Q: The target is a lamin tail domain-containing protein from a Candidatus Bathyarchaeota archaeon, possibly just one domain of it: MTMNSYRINNPTNVTLNLMNPGSVAVALIAYHVKDSSGDQYANGNWSGPSIAPGAAISINIVIDGTAFTFHAGMYYTVEIVTLHRYFTFTIP

The starting binder is an antibody Fv: VH: QVQLQQWGAGLLKPSETLSLTCGVYGESFNRYHYSWVRQPPGKRLEWIGEISPFGTTFYHPSLKSRVTISLDMSKNQFSLNLTSVTAADTAVYFCARDKPGNIYSPEPWGQGTLVTVSS VL: DIQMTQSPSFVSASVGDRVTITCRASQGDVLGVAWYQQKPGKAPKLVIYAADKLQSGVPSRFSGSGSGTEFTLTISSLQPEDFATYYCQHQYYTLSFGQGTKLEIK

Here is the predicted structure of the unmutated complex.
Amino acid sequence: MTMNSYRINNPTNVTLNLMNPGSVAVALIAYHVKDSSGDQYANGNWSGPSIAPGAAISINIVIDGTAFTFHAGMYYTVEIVTLHRYFTFTIP
Amino acid sequence: QVQLQQWGAGLLKPSETLSLTCGVYGESFNRYHYSWVRQPPGKRLEWIGEISPFGTTFYHPSLKSRVTISLDMSKNQFSLNLTSVTAADTAVYFCARDKPGNIYSPEPWGQGTLVTVSS
Amino acid sequence: DIQMTQSPSFVSASVGDRVTITCRASQGDVLGVAWYQQKPGKAPKLVIYAADKLQSGVPSRFSGSGSGTEFTLTISSLQPEDFATYYCQHQYYTLSFGQGTKLEIK
Repeated sequence: MTMNSYRINNPTNVTLNLMNPGSVAVALIAYHVKDSSGDQYANGNWSGPSIAPGAAISINIVIDGTAFTFHAGMYYTVEIVTLHRYFTFTIP
Repeated sequence: QVQLQQWGAGLLKPSETLSLTCGVYGESFNRYHYSWVRQPPGKRLEWIGEISPFGTTFYHPSLKSRVTISLDMSKNQFSLNLTSVTAADTAVYFCARDKPGNIYSPEPWGQGTLVTVSS
Repeated sequence: DIQMTQSPSFVSASVGDRVTITCRASQGDVLGVAWYQQKPGKAPKLVIYAADKLQSGVPSRFSGSGSGTEFTLTISSLQPEDFATYYCQHQYYTLSFGQGTKLEIK
């Protein structure tokens, strides 16, 4: 799974455009986010989408803003969790 | 160039705990996944498990009860602990880096460590 | 658990030969397979990923194909450096490896 693009919508919401380059659908079940300081936010109860083979989708990464917020020019790491693997992306 | 170097004890007695460490050099640790793979002498490779920069782990079901993979972000290191070893755990153990993505494609690999469990 | 079965277990071949190695997965829902080359005393080297994608730096005489439960690695014209053991690996679930195919010089 690859990230084609991202957009910071506001301090608690980022859109990721993800692409499934594999040959089987992948269900997304959780995400984790951390800032450059190592402060983390986790959504383990996320009812995420499934991405068909060769397809791209947009997802919203929403945080509660208590540990950190999203700001342009700052670095964040997003982990997307599936049933059997996890994937990590950096912002920018 | 990213390099993985591994270390730990190579000779164990039955019931001891195997403990190996892998150091990551030449690149940031926090965007990649890291895994352990072993190969018993003359046999197939066996994937043991993997860990993310967030500490999220996946383990092979046959080893899950005995294996722990841990991450030390401050040292750019990750480790393998395998408890209650037997002669069946004798193997060359490799650490490996995996790129972010849907497809497991490990590169580079550590140099390998032969672990022998005496009978 | 996913079982990966390779055939043949051994190939005896000459430089310049075309060789095909087969890998079968016990379950269909597969993202693809990887193929590795391993020489004695060395770590495996990735050759093919996602069933048919050539790893950077690997010669174009190597190719992969297949989908579902059946996959192949083909070497179109063997070179002396290609004599090694080859493993397939399921690229999702438990990432299971095949038992290996040893490619020996005739």

Where does it sit?

A: Mainly on the target's strands and loop at His32 to Lys34 and Glu79 to Thr88, through heavy CDR-H2 and light CDR-L3. Numbering is sequential along each chain, and residues not marked heavy or light are the target's. All structures and outcomes here are computed predictions, not assay results.

Q: What does heavy Phe54→Gln/light Val30→Trp do?

A: It is predicted to weaken binding greatly. Heavy Phe54, in CDR-H2, lies against His32, Val33, Lys34, Gln40, Thr77 and Glu79, while light Val30 only grazes Ser23. The mutant has no reliable pose. Losing the broad aromatic face is a plausible cause, but the bulky tryptophan may contribute.

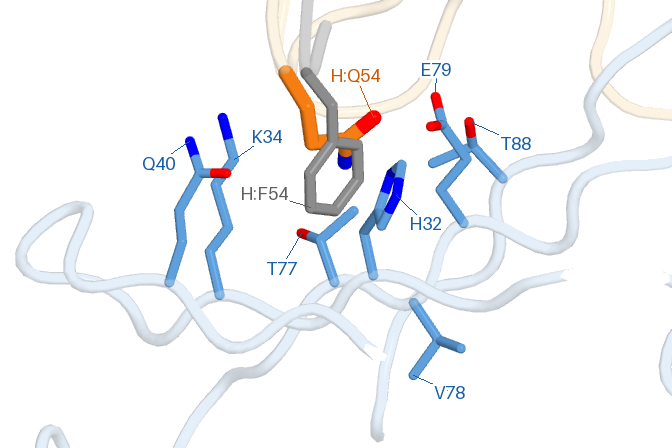
Heavy Phe54→Gln overlaid on the earlier pose near His32, Lys34 and Glu79, with the old side chain gray, the new one orange and target residues blue. Only one of the repeated predictions is pictured each time, with dashes for its possible hydrogen bonds; the text counts only contacts that most of the models share.

Q: And heavy Thr56→Ser, in the same loop?

A: Computed binding goes down. Serine still hydrogen-bonds to Glu79 and touches Tyr86. Despite gains elsewhere, heavy Glu50 and Ser52 stop packing on Tyr86, and heavy Phe58 leaves Leu83. Threonine's methyl may help keep this loop seated.

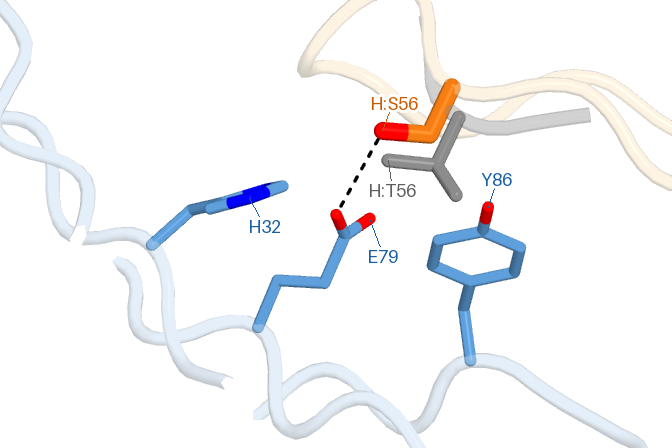
Heavy Thr56→Ser with His32, Glu79 and Tyr86.

Q: What about light Asp29→Ile, in CDR-L1?

A: Predicted binding is reduced. The aspartate has no stable target contact, and the mutant cannot be placed with confidence, so contacts offer no explanation.

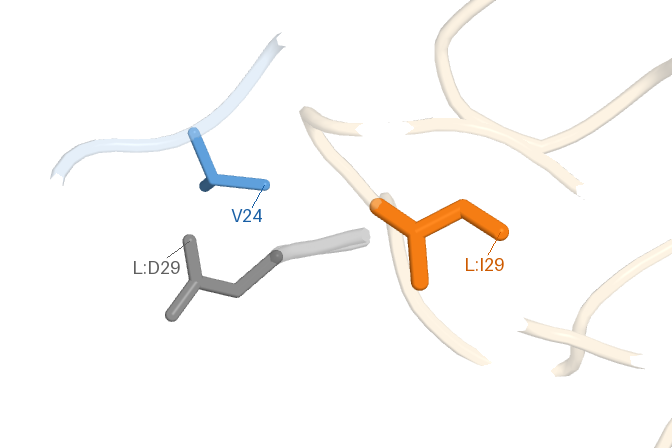
Light Asp29→Ile overlaid on the earlier pose near Val24.

Q: How does light Tyr92→Arg fare, in CDR-L3?

A: It is predicted to impair binding. The tyrosine hydrogen-bonds to Thr82 and rests on His84 and Arg85, whereas arginine merely brushes Gly22, Val24 and Val26. A positive charge may be poorly suited to a spot beside Arg85.

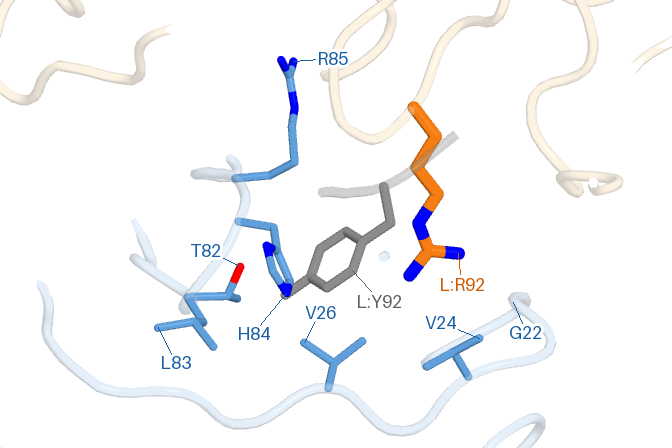
Light Tyr92→Arg with Val24, Thr82, His84 and Arg85.

Q: What happens with heavy His33→Asn, in CDR-H1?

A: It is predicted to boost binding greatly, and becomes the best design so far. Asparagine keeps histidine's hydrogen bond to Thr88 but not its packing on Tyr86. The pose shifts: heavy Asn30 gains hydrogen bonds to Ser36 and Thr77, and heavy Arg31 meets Tyr75. The salt bridge from heavy Glu50 to Arg85 is lost, as is some heavy Phe58 packing. The smaller side chain may let the antibody settle more favorably.

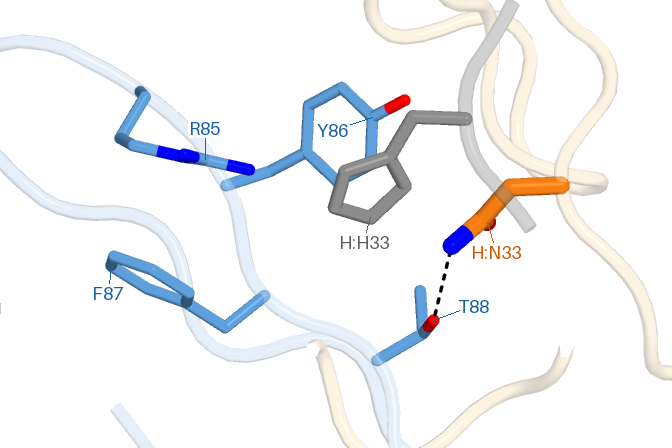
Heavy His33→Asn with Tyr86 and Thr88.

Q: From there, what does heavy Phe29→Val/Asn33→Asp do?

A: This pair is predicted to diminish binding. Heavy Asp33 packs on Tyr86 but loses the Thr88 bond, and heavy Val29 gives up a faint touch on Lys34. The pose moves again, undoing the new contacts with Ser36, Thr77 and Tyr75. Aspartate lacks asparagine's hydrogen-bond donor, though shrinking heavy Phe29 could also unsettle the loop.

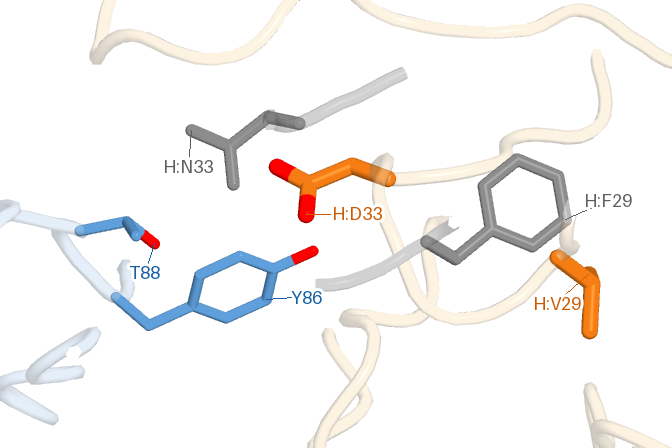
Heavy Phe29→Val/Asn33→Asp with Tyr86 and Thr88.

Q: And heavy Pro53→Gln/Asp98→Glu?

A: Predicted binding is improved, and both carry into the best design so far. Proline bonds to Lys34 through its backbone; glutamine both hydrogen-bonds to that lysine and packs along it. In CDR-H3, glutamate reaches Tyr86 with a hydrogen bond, where the shorter aspartate has no lasting contact. The heavy Glu50 salt bridge also returns. Extra reach may help at either position, but their shares cannot be separated.

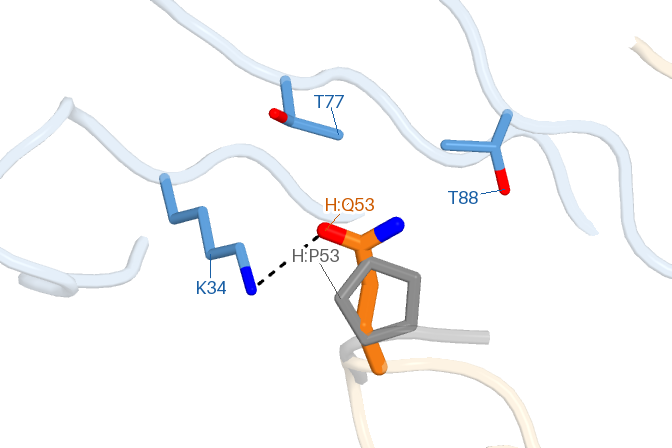
Heavy Pro53→Gln with Lys34, Thr77 and Thr88.

Q: What comes of heavy Phe54→Asp/light Leu95→Pro?

A: Computed binding goes down sharply, and no dependable pose emerges. Aspartate removes the ring and would put a negative charge near Glu79. Proline replaces a leucine that packs on Arg85, and could distort CDR-L3. Either might be responsible.

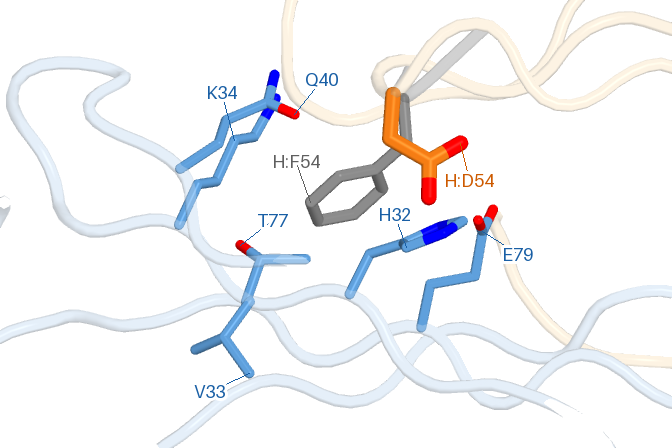
Heavy Phe54→Asp overlaid on the earlier pose near His32, Lys34 and Glu79.

Q: How about heavy Glu98→Ile/light Tyr92→Gln?

A: Predicted binding is essentially unchanged, so neither is kept. Isoleucine cannot hydrogen-bond to Tyr86, and glutamine loses the tyrosine's packing, now on Phe87. Heavy Asn33, Glu50 and Ile51 also lose polar contacts. Why so many losses cost so little is unclear.

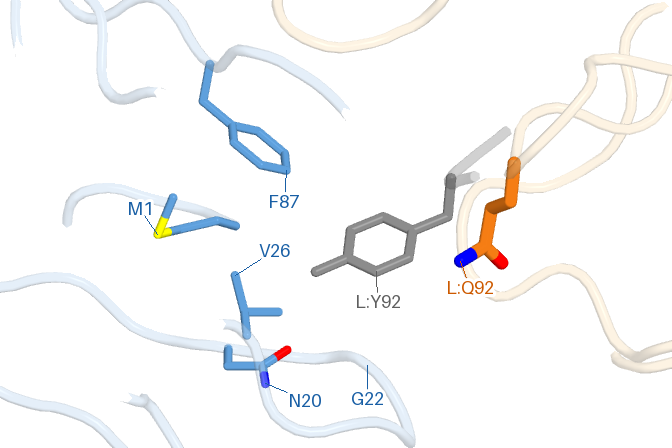
Light Tyr92→Gln with Met1, Asn20 and Phe87.

Q: What does light Tyr93→Leu do?

A: It is predicted to strengthen binding, giving the best design so far. Tyrosine packs only on His84, while leucine also reaches Val26 and Phe87. Next door, light Tyr92 gains packing on Met1 and Pro21 and a hydrogen bond to the Met1 backbone. A compact, branched side chain seems to fit this largely hydrophobic patch better.

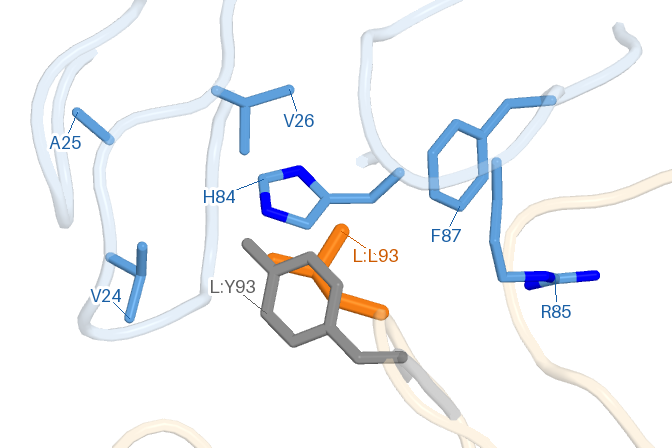
Light Tyr93→Leu with Val26, His84 and Phe87.

Q: And heavy Tyr34→Ser, in CDR-H1?

A: The mutation is predicted to weaken binding. Both residues scarcely touch Tyr86, so the effect is probably indirect, with the ring supporting nearby loops. Heavy Glu98 trades its Tyr86 bond for a salt bridge to Arg85, light Tyr92 loses its backbone bond to Arg85, and light Leu93 leaves His84.

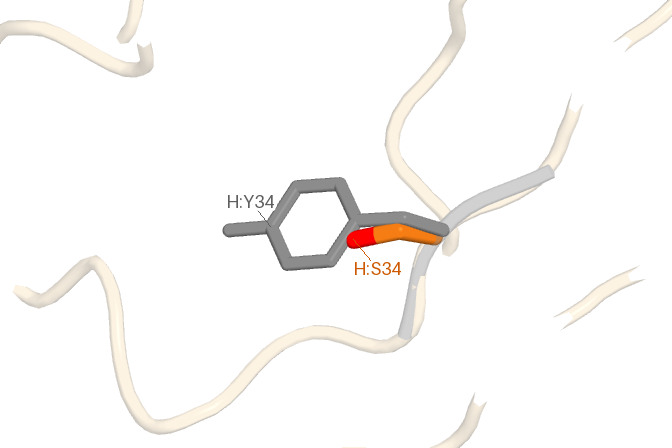
Heavy Tyr34→Ser, with no target residue close enough to draw.

Q: What about heavy Tyr32→Phe?

A: Computed binding stays level, and tyrosine remains. Neither ring makes a persistent target contact, so the hydroxyl appears dispensable.

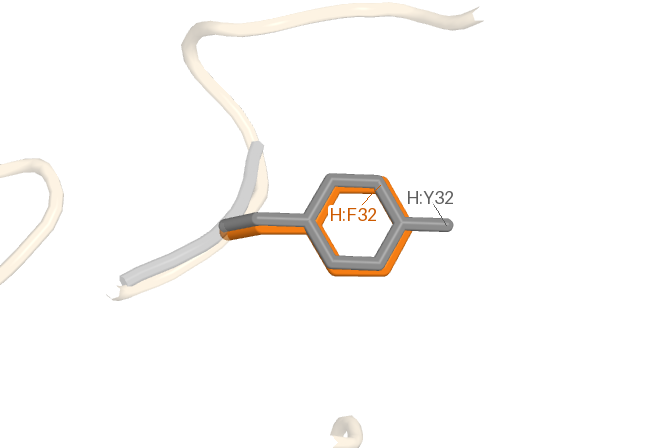
Heavy Tyr32→Phe, with no target residue within drawing range.

Q: How does heavy Pro100→Glu/light Asp29→Tyr fare?

A: Predicted binding hardly moves, and the pair is dropped. Glutamate loses proline's glancing contact with Thr88, and tyrosine only skims Pro21, Gly22 and Ser23. In CDR-H3, heavy Gly101 loses its backbone bond to Thr88, while heavy Asn102 swaps Met1 and Thr2 for Thr88 and Phe89. These exchanges may cancel.

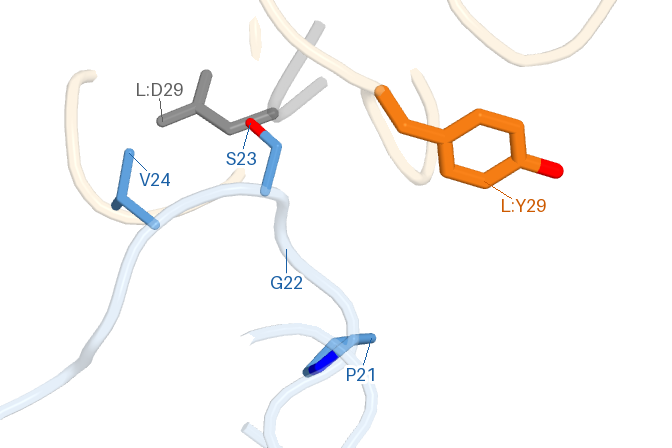
Light Asp29→Tyr with Pro21, Gly22 and Ser23.

Q: And heavy Glu50→Asp, in CDR-H2?

A: Predicted binding is about the same, so glutamate stays. The shorter acid keeps the Arg85 salt bridge and the packing on Tyr86, but loses a hydrogen bond to that tyrosine. Heavy Glu98 gains a salt bridge to Arg85, perhaps compensating.

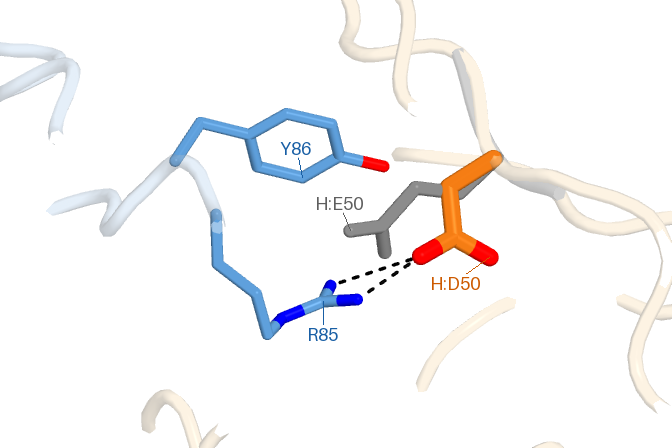
Heavy Glu50→Asp with Arg85 and Tyr86.

Q: What happens with light Asp29→Tyr/Tyr92→Phe?

A: Computed binding goes down. Light Tyr29 packs on Gly22 and Ser23, where aspartate just grazes Gly22. Light Phe92 still packs on Met1, Pro21, Gly22 and Phe87, but loses hydrogen bonds to Asn20 and the Met1 backbone, plus its own backbone bond to Arg85. The missing hydroxyl is a likely cause, since light Tyr29 is tolerated in another pair, but it is not isolated. The earlier tolerance of light Gln92 comes before the Met1 bond forms.

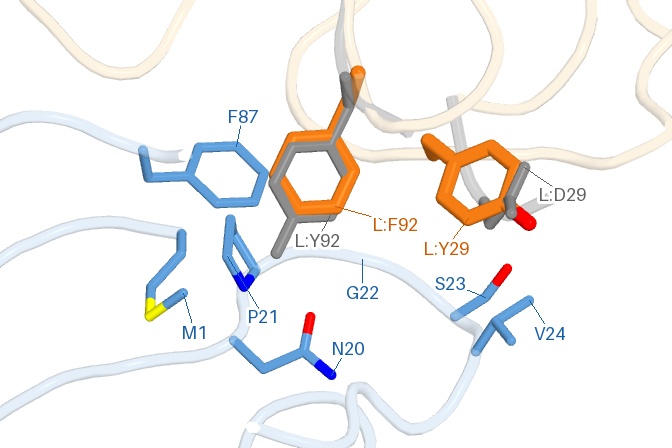
Light Asp29→Tyr/Tyr92→Phe with Met1, Asn20, Gly22, Ser23 and Phe87.

Q: And light Gly28→Ala, in CDR-L1?

A: Predicted binding is effectively unchanged, and glycine is retained. A faint touch on Ser23 becomes a backbone hydrogen bond, which may be worth little at the edge of the site.

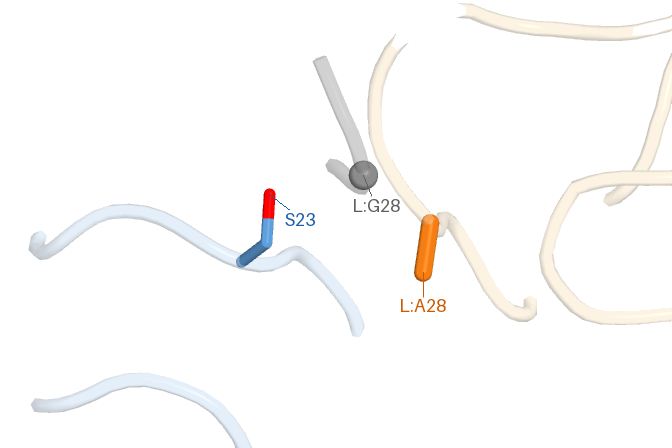
Light Gly28→Ala with Ser23.

Q: Which design is best overall?

A: The one with heavy His33→Asn/Pro53→Gln/Asp98→Glu and light Tyr93→Leu. Its interface is modelled with confidence, and its predicted binding is far better than at the start: VH: QVQLQQWGAGLLKPSETLSLTCGVYGESFNRYNYSWVRQPPGKRLEWIGEISQFGTTFYHPSLKSRVTISLDMSKNQFSLNLTSVTAADTAVYFCAREKPGNIYSPEPWGQGTLVTVSS VL: DIQMTQSPSFVSASVGDRVTITCRASQGDVLGVAWYQQKPGKAPKLVIYAADKLQSGVPSRFSGSGSGTEFTLTISSLQPEDFATYYCQHQYLTLSFGQGTKLEIK

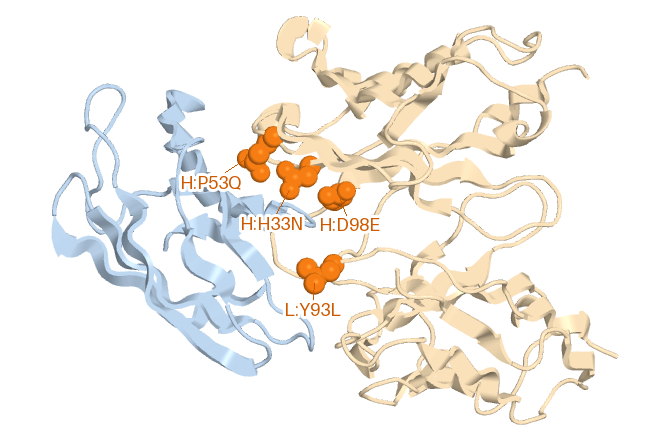
The whole final complex, with the target pale blue, the binder pale orange and side chains that differ from the start as orange spheres.

Q: So what does this target want from a binder?

A: The predictions favor a CDR-H2 that hugs Glu79, Arg85 and Tyr86, with an acid of either length at heavy 50, threonine at heavy 56 and the heavy Phe58 ring. Heavy Phe54 covers the strands around His32 and Lys34; both mutants that make it polar fare very poorly, though each carries a second mutation.

The clearest single gains come from a small, neutral hydrogen-bonding side chain at heavy 33, facing Thr88, and a branched hydrophobic one at light 93, against Val26, His84 and Phe87. Heavy Gln53 and Glu98, reaching Lys34 and Tyr86, are favored as a pair, although a mutant lacking that glutamate holds level. Tyrosine suits light 92 in the final pose.

The predictions argue against arginine at light 92, isoleucine at light 29, and serine at heavy 34 or 56. Extra contacts from CDR-L1 around Ser23 bring no computed gain.